# Mutations in a minibinder against a MerR family regulator

A phenylalanine in a short loop, flanked by leucine-bearing helices, marked the binding site on the target, a MerR family transcriptional regulator from Rhodobacterales. All structures and outcomes below were computed predictions, unverified by measurement.

Target sequence: MIAIGEASRQSGIGIETIRYYEREGIVPKPERAANNRRLYSVHDVGRLRLLKKCRDLGFPLADAKTLIDLSEGGQRRLPVS

Starting 90-residue binder: MIDLVKAKLRAHAATYRELKKAVDDNPRIGARDRAILNVMLSTFSRNHASPVAGVKAGADERELLRQANILGATLDLIAETYGETRRRLA

Predicted structure:
């Protein structure tokens, strides 16, 4: 489990953009530590990486969300570099 | 430059048609994998139309080339995804 700053660095998605995606339901809200900090699993980061790839390729956000949902939370075998 | 862009867009259209036919004609692809591939194919088709129209409208050639290269990368993703799906069926 990693904090949002490291999730941002590993995914290439800015911290405020990650928060936006969570608020809008594009990705699930993360688990929280006892001190209420966001915690991201390997699965959570993989989902963010897939989302970043789709957005860079010009997928509308709705299509990117659809691909994430079909991939059961972004850990599916889609080729993410 | 514009001749290179046109050639790329035509080649992408041909590759799209080959990939779409391969996906459509493979009855072993499960419903979820088919949905994934179809979202990618559909997005490609819509995005491909933009630089095609831009060629006709005389849009900036470097921007058109950038779009054509992104479309190529999208086709690479589709082909990789289909290849992985097919390997799981083996």

Binder helix 2 laid A35, I36, V39, M40 and T43 across that phenylalanine, target F59, and the nearby target leucines L67, L70 and L78. Binder helix 3 met target L57, F59 and P79. Each round mutated the parent, meaning the best design so far, and was judged against it.

Round 1. According to the model, I36→M, M40→R and L77→I likely diminished binding greatly. In the parent, I36 and M40 together covered target F59, L67, L70 and L78, while binder L77 touched target P79. The variant could not be placed reliably. Burying a charged arginine among nonpolar groups was a plausible cause, though not an isolated one. The parent was kept.

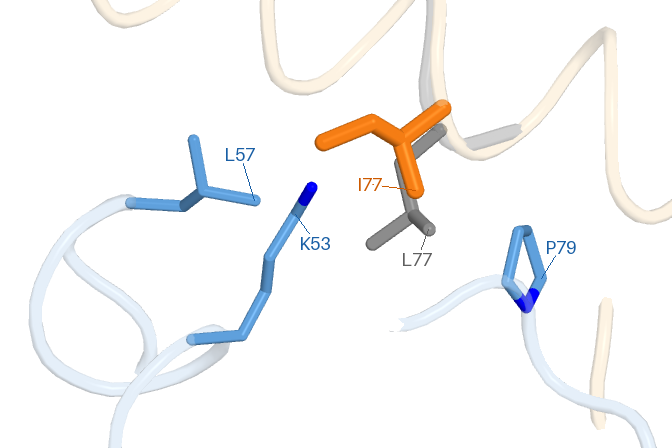
L77→I near target K53, L57 and P79, overlaid on the parent's pose, with the old side chain gray, the new one orange and target residues blue. The close-ups each come from a single predicted structure, whose polar contacts are dashed; the text follows the consensus of the predictions, so the two can differ.

Round 2. Swapping in A73→K, G83→A and E84→D was predicted to leave an about equally good binder. Position 73 still only grazed target L57, and position 83 had no lasting contact. D84 traded contact with target P79 for a salt bridge to target R76, which also paired with binder D33. The new pairs brought no evident net gain, and the parent stayed.

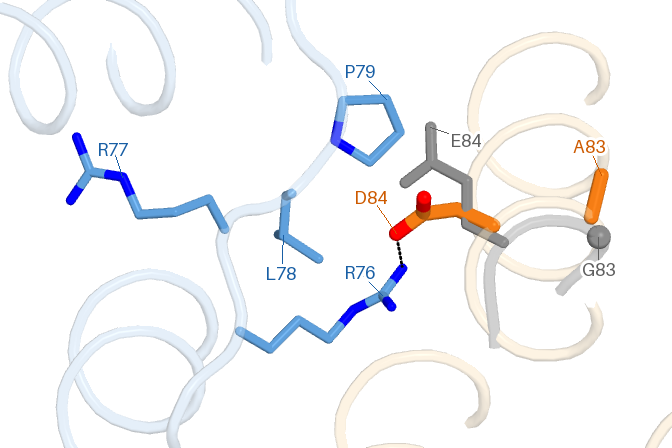
E84→D and G83→A with target R76, R77, L78 and P79.

Round 3. R32→K and M40→G probably left the modelled binder holding the target far less tightly. R32 had hydrogen-bonded to the backbone of target L70, and M40 had rested against target F59, L67 and L78. No dependable complex emerged. Glycine removes the side chain and destabilizes helices, while lysine has less reach than arginine, so either could have contributed. Both were discarded.

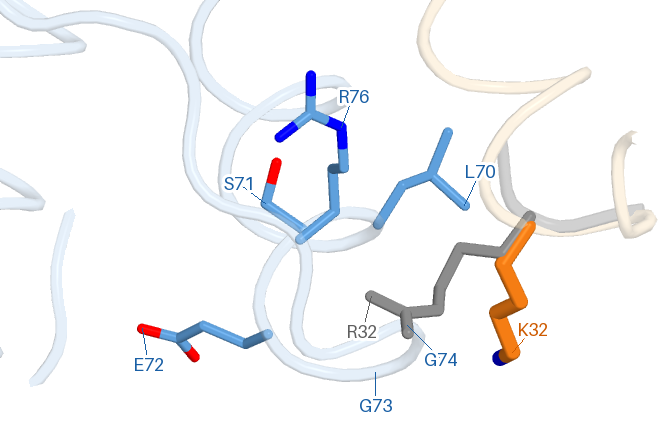
R32→K beside target L70, S71, G73 and R76.

Round 4. Predicted binding after R46→D, L77→I and E84→N was far worse than that of the parent. R46 had formed a salt bridge with target D63, and the other two residues had touched target P79. With no credible placement of the variant, the contacts could not show which mutation mattered. None was kept.

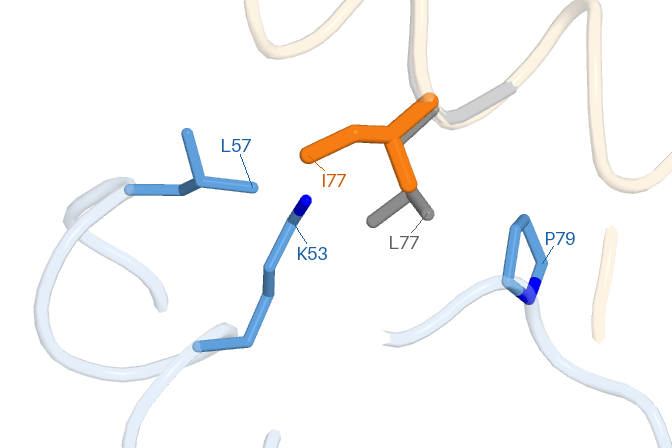
L77→I overlaid on the parent's pose, near target K53, L57 and P79.

Round 5. There was reason to expect that E80→P and R88→K made binding weaker. P80 largely withdrew from target P79, and position 88, previously free, brought a positive charge near target R76. Binder D33 gained a salt bridge to that arginine, but binder R32 lost its hydrogen bond to target L70. Proline, which lacks a backbone amide hydrogen, may have disturbed helix 3. The parent was retained.

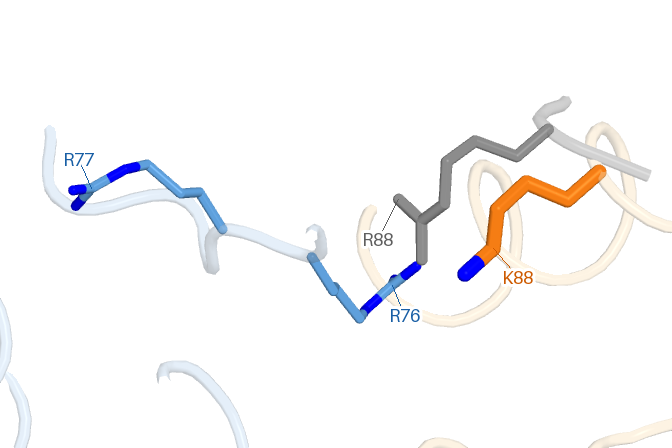
R88→K beside target R76 and R77.

Round 6. The mutant carrying A73→E and A90→Q was classified as affinity-enhancing in the prediction. Position 73, in helix 3, only brushed target L57 before and after, and terminal position 90 made no stable contact, so their contacts did not explain the gain. This variant became the parent.

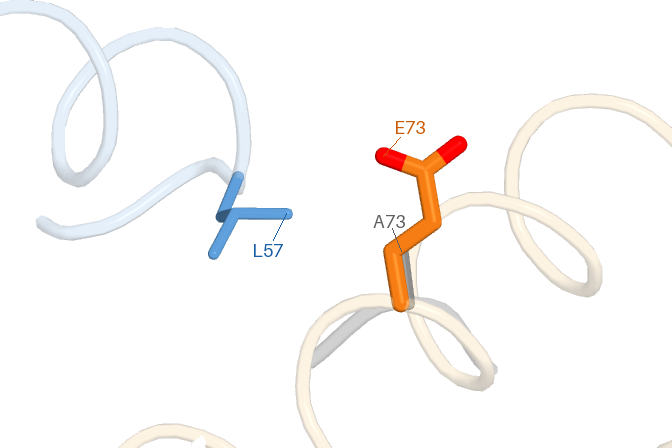
A73→E beside target L57.

Round 7. The model indicated that D33→F and R46→A likely reduced binding sharply. In the parent, these helix 2 residues formed salt bridges with target R76 and D63, respectively. Neither replacement could pair with a charge, and the variant had no trustworthy bound arrangement. Losing one or both bridges may have been responsible, and the mutations were dropped.

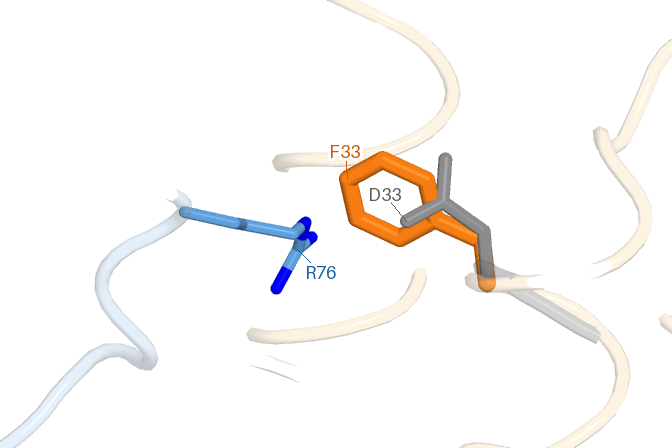
D33→F overlaid on the parent's pose, next to target R76.

Round 8. Introducing H12→N, N38→D and L77→W was predicted to give a stronger binder. Positions 12 and 38 had no persistent target contact in either form. L77 had reached only target L57 and P79, whereas W77 also met target L50, K53, C54, F59, L67 and L78 and hydrogen-bonded to the backbone of target P79. The large indole ring, with its NH donor, seemed to fill a mostly nonpolar pocket, although it was not tested alone. All three mutations were carried forward.

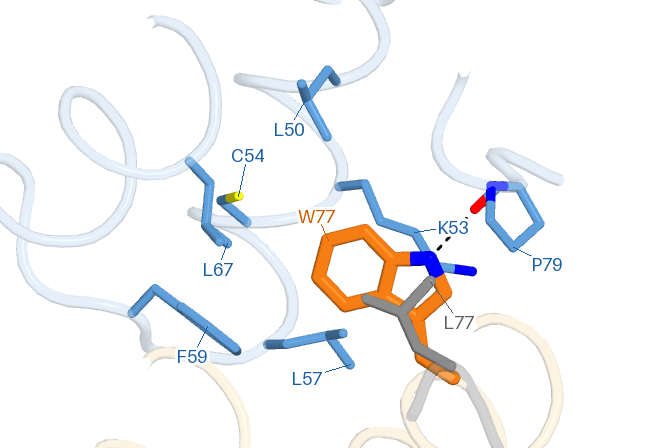
L77→W among target L50, K53, C54, L57, F59, L67 and P79.

Round 9. With I36→F, T74→D and E80→K, the modelled binder probably gripped the target much less tightly. I36 had nestled among target L67, L70 and L78, T74 against target F59, and E80 against target P79. The variant found no convincing position. An aspartate pressed against an aromatic ring would be costly to strip of water, which offered one possible reason. The parent stood.

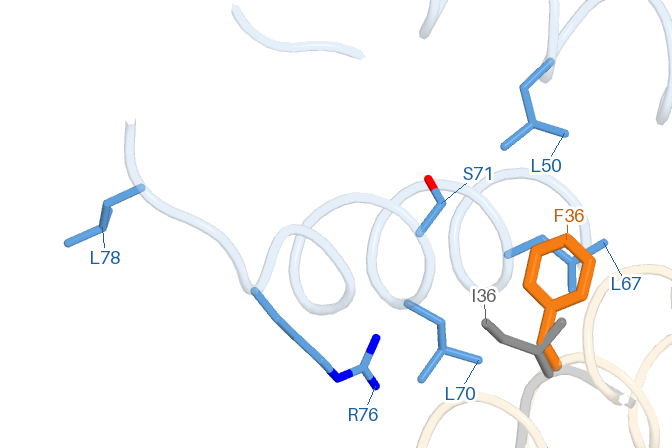
I36→F among target L50, L67, L70 and L78.

Round 10. Computed binding after I36→M and T43→E fell far below the parent's. Besides the leucine contacts of I36, the parent had T43 touching target F59 and hydrogen-bonding to target D63. A longer, negative glutamate might have repelled that aspartate, but no reliable complex was available to show it. Neither mutation was adopted.

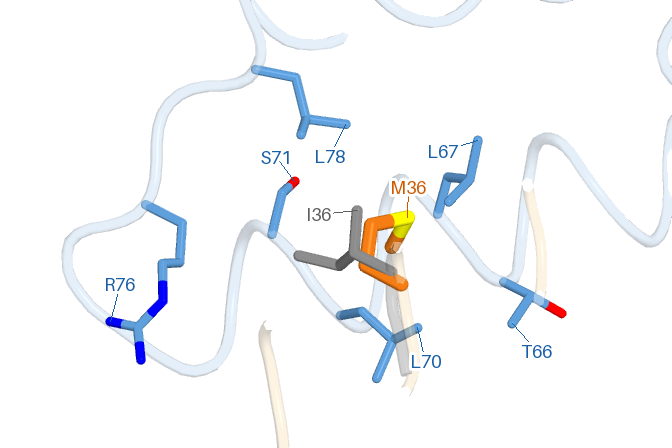
I36→M overlaid on the parent's pose, near target L67, L70 and L78.

Round 11. D33→E, M40→F and E80→S were expected to make binding much weaker. F40 still met target F59 and L67, but E33 lost the salt bridge to target R76, and S80 scarcely reached target P79. Binder W77 also lost target L67, perhaps because the rigid phenyl ring altered the shared packing. New hydrogen bonds from binder T81 and T85 to target R76 apparently did not compensate, and the parent remained.

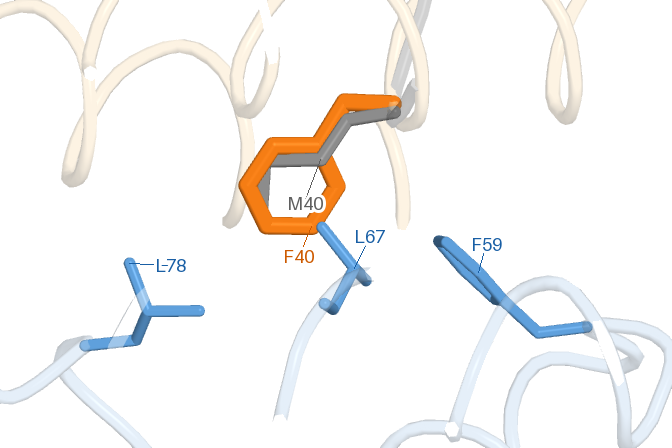
M40→F with target F59, L67 and L78.

Round 12. The A35→L and R46→E mutant was classed as roughly neutral for predicted affinity. L35 lay against target L70, as alanine had. E46 replaced the salt bridge to target D63 with a like-charge approach, while binder T81 and T85 gained hydrogen bonds to target R76. The bridge therefore seemed dispensable, or at least replaceable, which cast suspicion on the other mutations in rounds 4 and 7. The parent was unchanged.

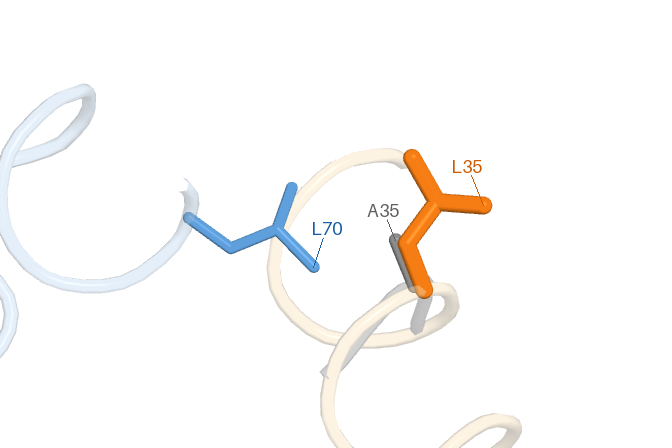
A35→L beside target L70.

Round 13. From what the model showed, R32→S, I36→F and W77→M likely diminished binding. Short S32 lost the hydrogen bonds to the backbone of target L70 and G73. F36 kept target L67 and L70 and exchanged target L78 for L50 and P79. M77 retained only target K53 and L57 from the tryptophan's pocket. Poorer filling and lost hydrogen bonds plausibly both counted, and the variant was set aside.

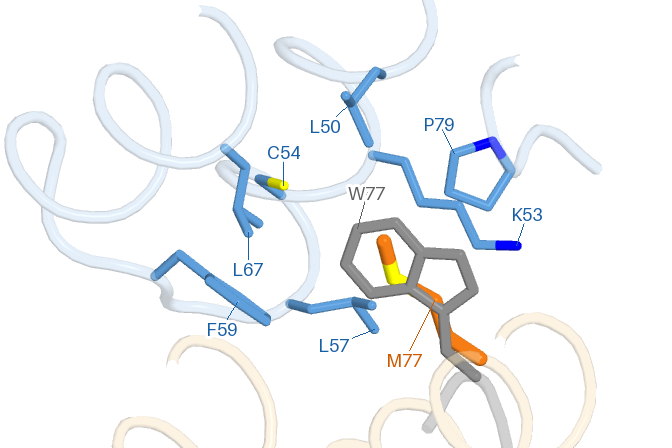
W77→M among target L50, K53, C54, L57, F59, L67 and P79.

Round 14. Substituting R28→E and R86→Q was computed to leave a binder about as good as the parent. Neither loop position 28 nor helix 3 position 86 engaged the target steadily before or after, consistent with their tolerating a change of charge. Binder T85 gained a hydrogen bond to target R76, but the parent was kept.

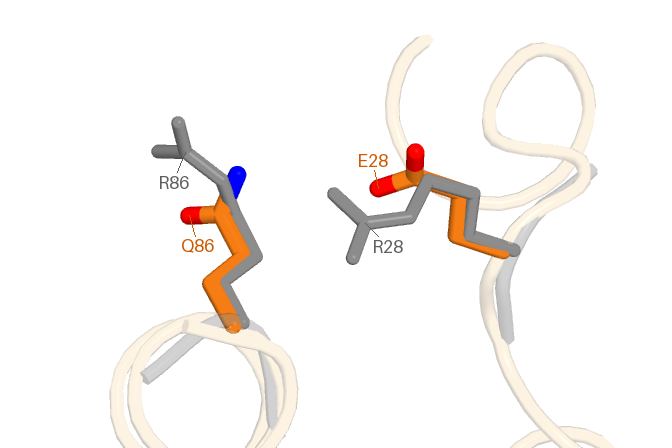
R28→E and R86→Q, with no target residue close enough to be drawn.

Round 15. R46→Q, E80→K and T81→K probably left the binder far more loosely bound in the model. Q46 no longer paired with target D63, and neither lysine kept the contact with target P79. The binder shifted, separating its R32, D33 and I36 from target L70, R76 and L67, respectively. Two adjacent positive charges may have suited this arginine-bearing target loop poorly. The mutations were rejected.

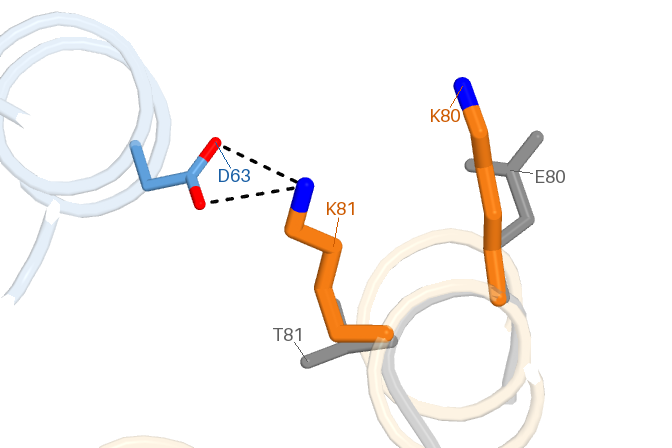
T81→K and E80→K, with the parent overlaid on the new pose and target D63 drawn.

Round 16. Predicted binding after V39→H and I70→K was on par with that of the parent. V39 had touched only target L67, whereas H39 added target D63, T66 and L70, including a backbone hydrogen bond to D63. However, K70 nearly lost target L57, and binder R32, I36 and M40 each gave up some packing. Gains and losses may have cancelled, and the parent stayed.

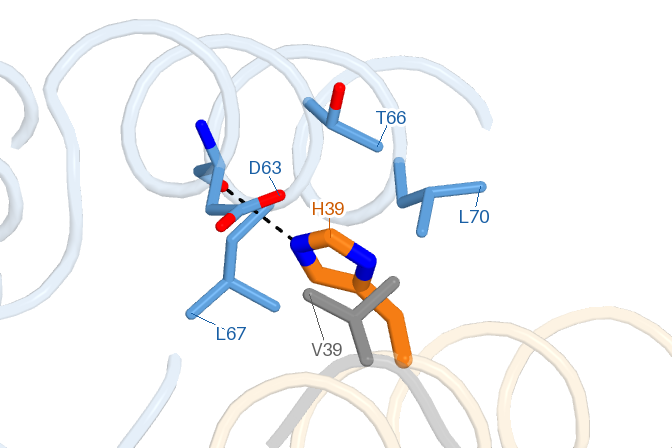
V39→H with target D63, T66, L67 and L70.

Round 17. There was reason to expect that M40→Q and W77→F made binding far weaker. Both original residues had pressed against target F59 and L67, and the variant could not be positioned with confidence. Glutamine is polar, while phenylalanine is smaller than tryptophan and cannot donate its hydrogen bond, so both may have undermined the nonpolar center. Neither was retained.

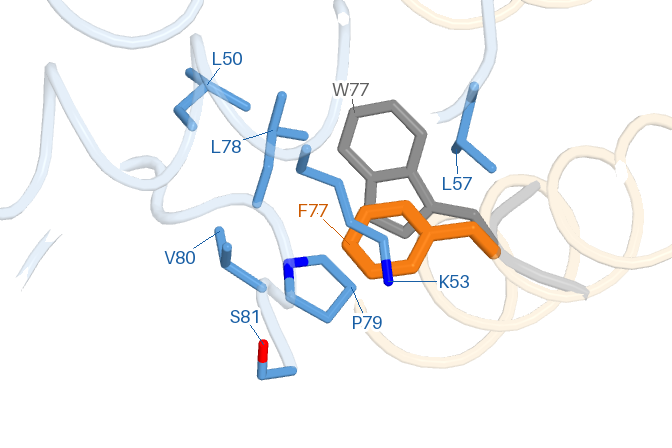
W77→F overlaid on the parent's pose, near target L50, K53, L57, L78 and P79.

Round 18. The mutant with I70→V and E80→V was predicted to be about affinity-neutral. V70 kept the contact with target L57 and V80 that with target P79, suggesting that a modest carbon surface sufficed at both positions. The parent was retained.

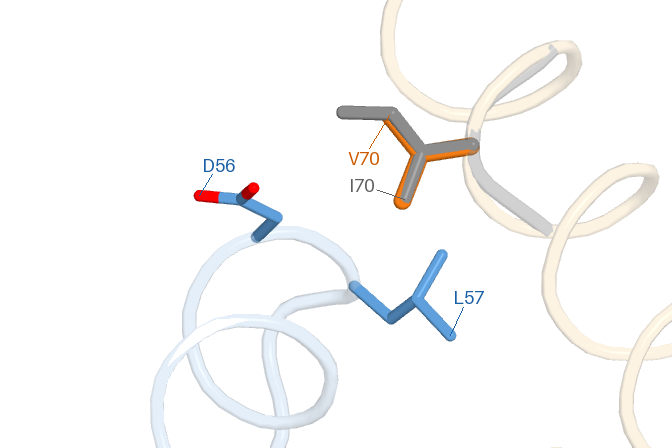
I70→V beside target D56 and L57.

The best design was the product of round 8, carrying H12→N, N38→D, A73→E, L77→W and A90→Q. It had a confidently modelled interface and was predicted to bind far better than the start.

Final sequence: MIDLVKAKLRANAATYRELKKAVDDNPRIGARDRAILDVMLSTFSRNHASPVAGVKAGADERELLRQANILGETLDWIAETYGETRRRLQ

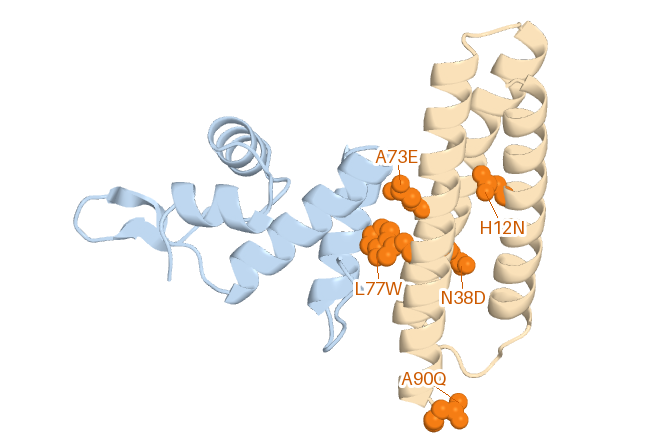
The final complex, with the target pale blue, the binder pale orange and side chains that differ from the start as orange spheres.

Overall, the predictions favored tryptophan at binder position 77, filling the pocket around target L57, F59 and L67 and bonding to the backbone of target P79. Alongside it they favored aliphatic I36 and flexible, nonpolar M40, with small, uncharged T43 and T74 against target F59. At the rim they favored R32 for hydrogen bonds to the target backbone and D33 for a salt bridge to target R76. These preferences were inferences, since mutations always came in groups. Binder positions 35, 39, 46 and 70 tolerated some change, and position 80 accepted a valine that kept its contact. The predictions disfavored designs that put charged or polar groups into the nonpolar center, glycine at 40, proline at 80, lysines at 80 and 81, or a smaller residue in place of W77.